Side-chain chemistry in a minibinder for a Lactococcus sigma factor

A surface that mixes oily side chains with charged ones poses a chemical problem: a binder must cover the nonpolar parts without stranding the polar ones away from water. The site studied here, on a sigma factor from Lactococcus lactis subsp. cremoris, was such a surface, largely helical and flanked by loops. Every structure and binding outcome below came from computation, and none was measured.

Target sequence: MVNLKEYENKVNDYAIEITKYLISRGSQLIDAEDAVQDTLVKILSLDIFIEPDKLRAFMYRTSIRTYINSYNRSKHYQKIIANCKMKLATLRE

Starting binder, 67 residues: NDEDLSPQELFFKHLRKILQAAINGEKPDLDEAIEALGVSEEDKEQIRRFFKSVFGKFGYKYFKLNN

This is the structural model for those sequences.
């Protein structure tokens, strides 16, 4: 049985981690935070519960896809998007 | 049936109800949506705290904000 406080803490920790990851790949803070917030809304709105063990990978995949979809058309973001696509390939499963 | 749900499952069911309106672009008033759940004041406080913790910086995108 999942402790609600523990789940909340993991969600927040992973959100921070993914935000920092996107920034480390060249994203601006506001763009990274926007992608992560969209991810939180999507994941928490699902009819299914994602266990903490799988939550990190699911949040990464969703955030990176959201980021790519939002910024794919801009040359400014193309290097960041290429790096994120390589990350998605390693998360594939 | 809601009767078969654990307290944690009920919590997320209520959360999902509010989030579905938000993801559909309806920009619900968060305070009104929580009040409409028909749950105890303790449960409302728990839901409110969770939203503030997880969404506090970004609430304006998905919800109508009351200061």
């Amino acid at each position: 049985m999942v402790n609600l406080k523990e789940y909340e803490n993991k969600v927040n920790d992973y959100a921070i981690e993914i935000t920092k990851y996107l920034i480390s790949r060249g994203s601006q803070l506001i763009d990274a935070e926007d992608a992560v917030q969209d991810t939180l809304v999507k994941i928490l709105s699902l009819d299914i519960f994602i266990e903490p063990d799988k939550l990190r990978a699911f949040m990464y995949r969703t955030s990176i896809r959201t980021y790519i979809n939002s910024y794919n058309r801009s040359k400014h973001y193309q290097k960041i998007i290429a790096n994120c696509k390589m990350k998605l390939a390693t998360l594939r499963e | 049936n809601d009767e078969d749900l654990s307290p944690q499952e009920l919590f997320f069911k209520h959360l999902r109800k509010i989030l579905q309106a938000a993801i559909n672009g309806e920009k619900p008033d968060l305070d009104e949506a929580i009040e409409a759940l028909g749950v105890s004041e303790e449960d409302k406080e728990q839901i409110r705290r969770f939203f503030k913790s997880v969404f506090g910086k970004f609430g304006y995108k998905y919800f109508k904000l009351n200061n």

Each trial mutated the parent sequence, meaning the best design up to that point, and was compared with it.

Trial 1. The mutation F to I at binder position 12 was predicted to be very harmful. In the parent sequence, this ring on helix 1 lay against the target's L4, Y7 and F49. The variant could not be placed reliably on the target, suggesting that a branched aliphatic group was a poor substitute in this partly aromatic patch.

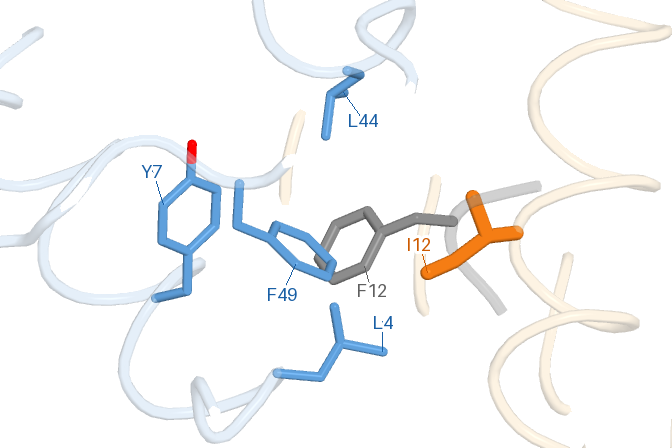
F to I at position 12 near target L4, Y7, L44 and F49, with the old side chain gray, the new one orange and target residues blue. These views use one predicted model apiece and draw its polar contacts as dashes; the text counts only contacts that most of the models share.

Trial 2. For R to H at position 16, also on helix 1, the predicted effect was negative. Arginine had reached along target S45, L46 and D47 and hydrogen-bonded to the L46 backbone. Histidine, shorter and mostly uncharged, reached only S45, bonding to its backbone instead. The salt bridge from binder R49 to target E8 disappeared as well.

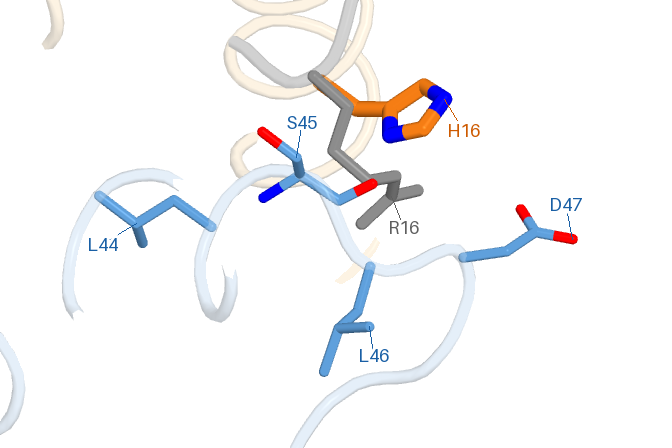
R to H at position 16, with target L44, S45, L46 and D47.

Trial 3. Together, F to Y at position 55 and G to P at position 59 were computed to be highly unfavorable. Binder F55, on helix 3, had rested on target L40, V41 and L44, while G59, in the following loop, grazed target Q37. No dependable complex emerged. Either a hydroxyl in a nonpolar patch or a stiffened loop could have been responsible.

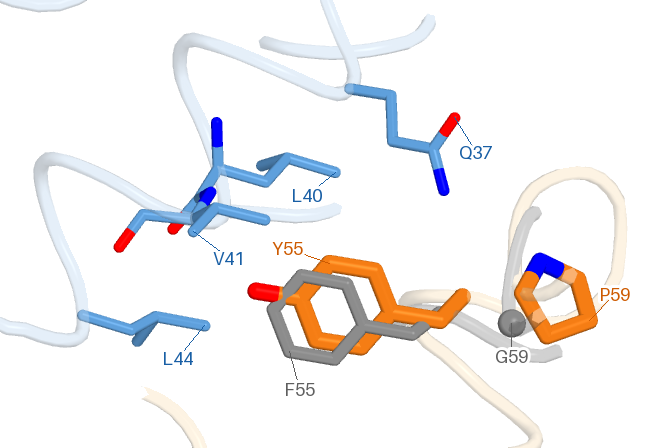
F to Y at position 55 and G to P at position 59, with target Q37, L40, V41 and L44.

Trial 4. Changing K to F at loop position 61 had a strongly negative predicted effect. The lysine had formed salt bridges with target D34 and D38. A neutral ring could offer those carboxylates no countercharge, which may explain why the binding arrangement became uncertain.

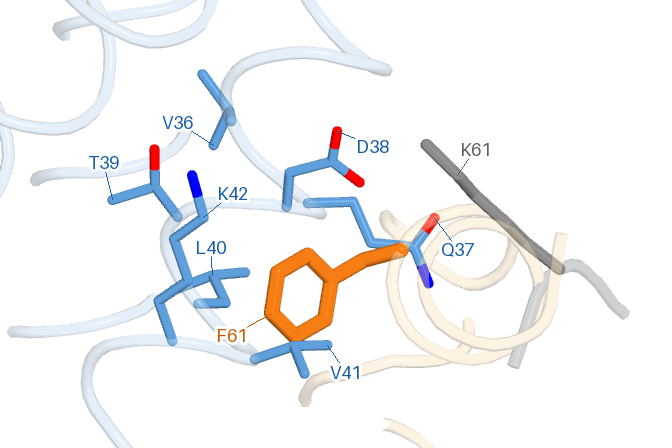
K to F at position 61, laid onto the earlier design's pose, with target residues V36 through K42.

Trial 5. The mutation F to L at position 55 was predicted to be harmful. Where phenylalanine had covered target L40, V41 and L44, leucine only brushed Q37 and V41. Binder L15 and L19 also lost contact with target L44 and S45, respectively. Nonpolar character was apparently insufficient without the ring's reach.

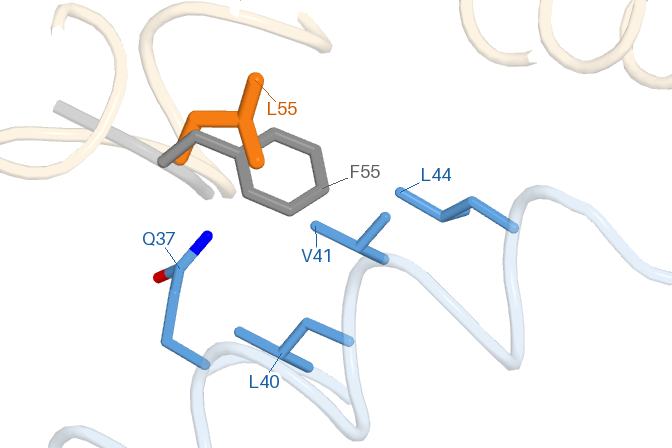
F to L at position 55, with target Q37, L40, V41 and L44.

Trial 6. With I to T at position 23, on helix 1, the predicted effect was positive. Isoleucine had leaned on target V41, whereas threonine only skimmed V41 and S45. Binder F55 gained contact with target Q37, but binder L15 and L19 each gave up some packing. These shifts did not clearly explain the gain. The variant became the parent sequence.

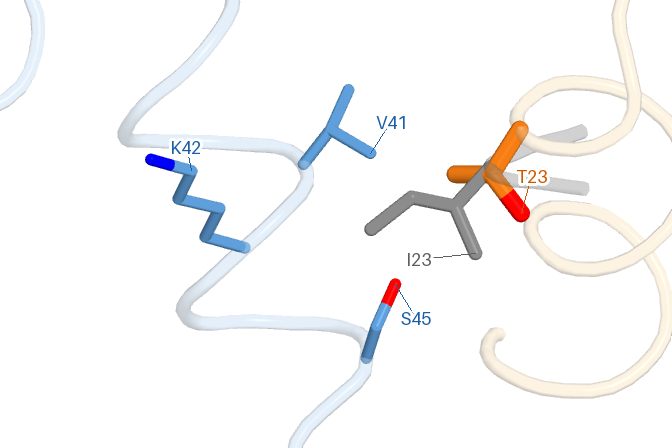
I to T at position 23, with target V41, K42 and S45.

Trial 7. The pair L to I at position 15 and T to K at position 23 was computed to be favorable. Neither residue at position 15, on helix 1, touched the target consistently. Lysine 23 restored packing against target V41, plausibly through its hydrocarbon stem. Binder Y60 gained hydrogen bonds to target E33 and Q37, and binder F50 met target Y7, although some other contacts lapsed. Both mutations were carried forward, their separate contributions unknown.

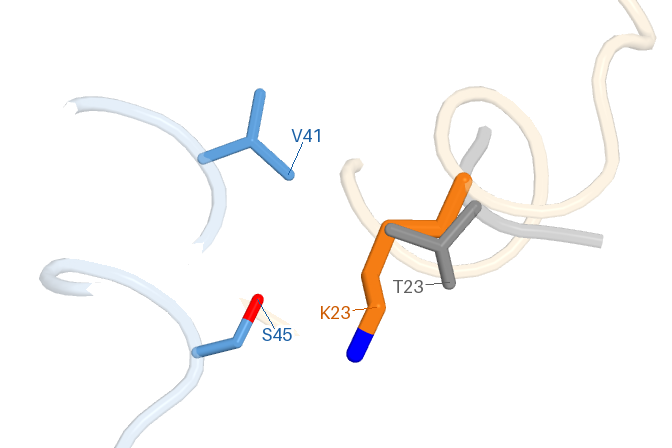
T to K at position 23, with target V41 and S45.

Trial 8. Combining Q to N at position 8 with F to L at position 12 was predicted to be very harmful. On helix 1, asparagine kept the glutamine's hydrogen bond to the backbone of target V2, but its packing moved from M1 and V2 to L4 and F49. Leucine 12 held target F49 and let go of L4. Losing the ring may have mattered, as in trial 1, but neither mutation was tested alone.

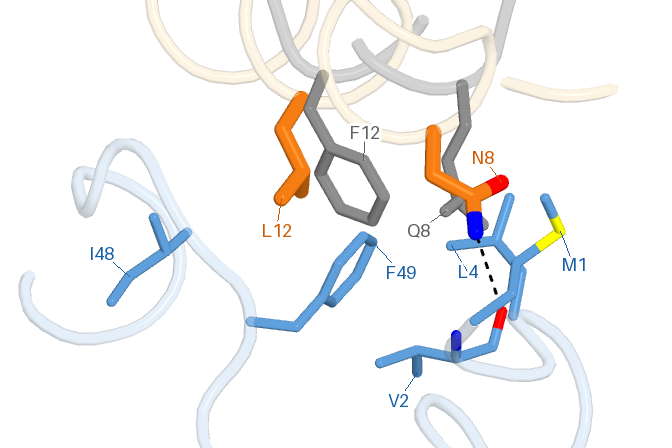
Q to N at position 8 and F to L at position 12, with target M1, V2, L4, I48 and F49.

Trial 9. For R to F at position 16 with F to T at position 55, the predicted effect was sharply negative. Binder R16 had bonded to the target's L46 backbone and paired with D47, while binder F55 had covered target L40, V41 and L44. The variant found no trustworthy placement. It had lost both a charged hydrogen-bond donor and a broad nonpolar face, and either loss might have sufficed.

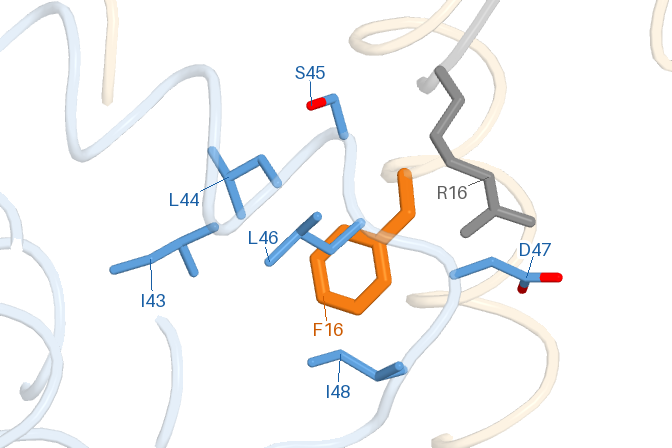
R to F at position 16, with target residues I43 through I48.

Trial 10. On its own, F to V at position 12 was computed to be highly unfavorable. Valine still touched target L4 and F49, as phenylalanine had, though binder F50 lost target Y7. The smaller side chain presumably filled the space less completely, even with the same neighbors.

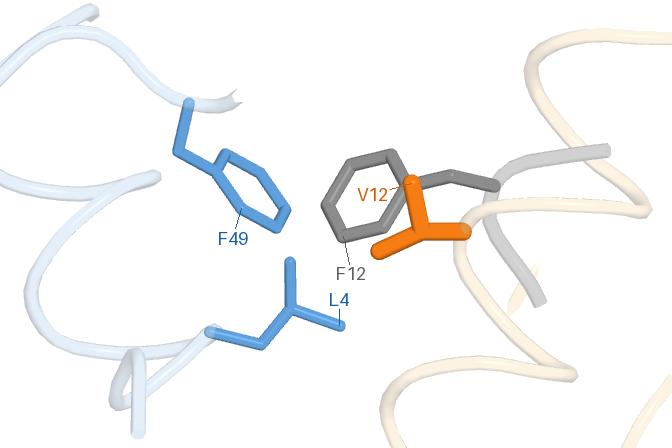
F to V at position 12, with target L4 and F49.

Trial 11. A strongly negative effect was predicted for F to I at loop position 58. The ring had nestled among target A15, I16, E33, V36, Q37 and L40, but isoleucine retained only E33 and Q37. Binder Y60 also lost its hydrogen bonds to the target. The ring seemed to anchor the loop in a largely nonpolar pocket.

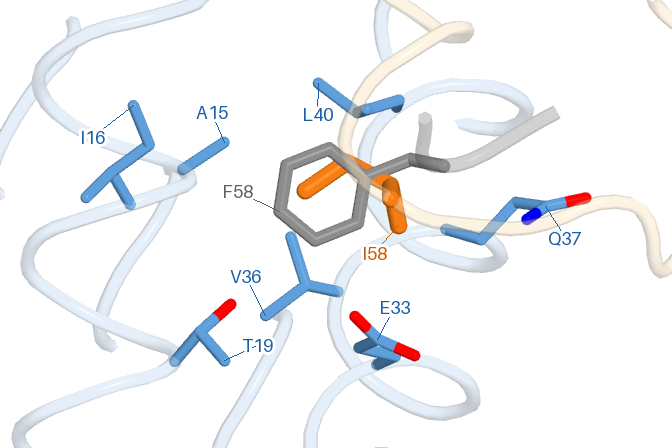
F to I at position 58, with target A15, I16, T19, E33, V36, Q37 and L40.

Trial 12. Making F to L at position 58 alongside K to N at position 61 was predicted to be very harmful. Leucine kept only target Q37 from the ring's surroundings, adding a backbone hydrogen bond to it. Asparagine scarcely reached Q37 and lacked the lysine's salt bridges to target D34 and D38. Both losses echoed earlier trials, but their shares could not be separated.

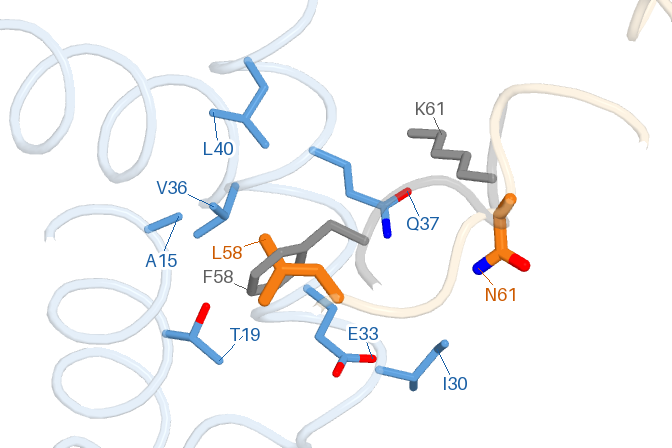
F to L at position 58 and K to N at position 61, with target residues including A15, E33, V36, Q37 and L40.

Trial 13. The mutation L to M at position 19, on helix 1, was computed to be unfavorable. Leucine had touched target L44, and methionine extended to V41 and S45 too. However, binder Q8 lost its hydrogen bond to target V2, and binder Y60 lost those to target E33 and Q37. Broader local contact may have come at the expense of fit elsewhere.

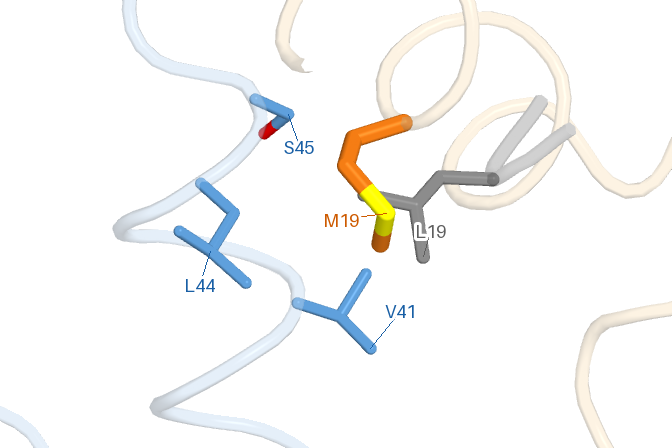
L to M at position 19, with target V41, L44 and S45.

Trial 14. Changing S to V at position 53, on helix 3, was predicted to be harmless but brought no clear benefit. Valine gave up the serine's hydrogen bond to target E8, while keeping the packing against E8 and a backbone hydrogen bond to target N12. The hydroxyl thus appeared dispensable. The parent sequence kept its serine.

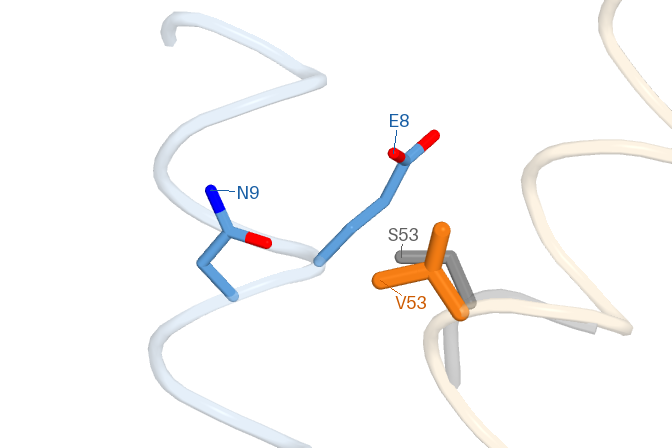
S to V at position 53, with target E8 and N9.

Trial 15. For F to L at position 51, on helix 3, the predicted effect was positive. Neither side chain made lasting contact with the target, so any benefit was probably indirect. Binder S53 gained a hydrogen bond to target N12, and the backbone of binder G59 gained one to target Q37, perhaps through a small adjustment of helix and loop. The mutation joined the parent sequence.

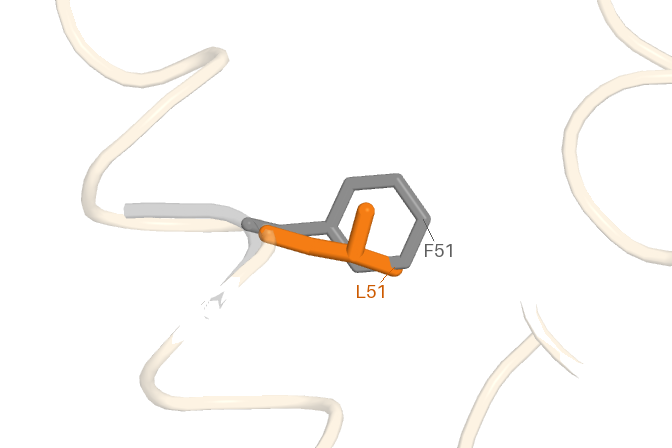
F to L at position 51, with no target residue close enough to be drawn.

Trial 16. Repeated in this new parent sequence, F to V at position 12 was predicted to be harmful. The ring had spanned target L4, Y7, L44 and F49, whereas valine met only D47 and F49. Binder R16 also lost its hydrogen bond to the target's L46 backbone. The penalty was milder than in trial 10 but again suggested an underfilled patch.

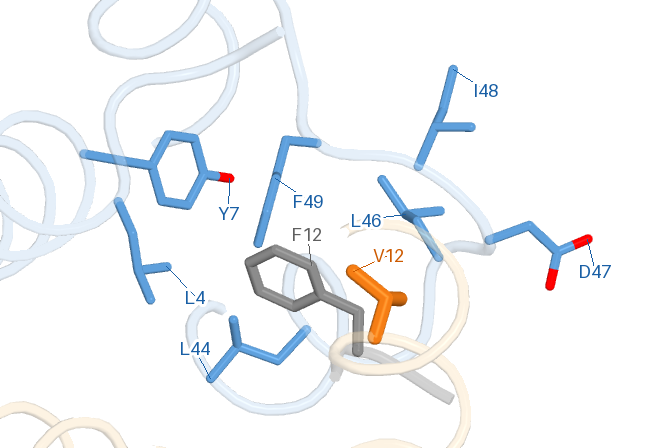
F to V at position 12, with target residues including L4, Y7, L44, D47 and F49.

The best design overall came from trial 15 and carried L to I at position 15, I to K at position 23 and F to L at position 51. It was predicted to bind far better than the starting binder, with a confidently modelled interface.

Final sequence: NDEDLSPQELFFKHIRKILQAAKNGEKPDLDEAIEALGVSEEDKEQIRRFLKSVFGKFGYKYFKLNN

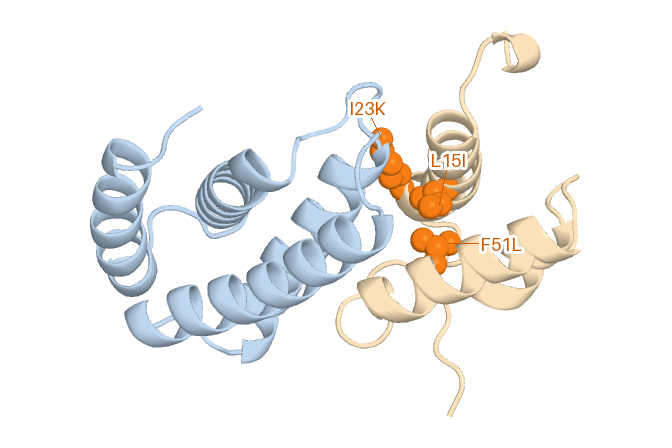
The final complex, with the target pale blue, the binder pale orange and side chains that differ from the start as orange spheres.

For this target, the predictions favored phenylalanine at three binder positions: 12 against target L4, Y7, L44 and F49; 55 across target L40, V41 and L44; and 58 in the pocket around target A15, I16, V36 and L40. They also favored long, positive side chains near the acidic residues, with binder R16 reaching target D47 and the L46 backbone, and binder K61 facing target D34 and D38. The loop's hydrogen bonds to target E33 and Q37 appeared worth preserving.

There was more freedom at binder positions 23 and 53, and at 51, away from the interface. The predictions argued against replacing the anchoring rings with aliphatic groups, removing the positive charges at 16 and 61, or trading leucine 19 for methionine merely to touch more of the target.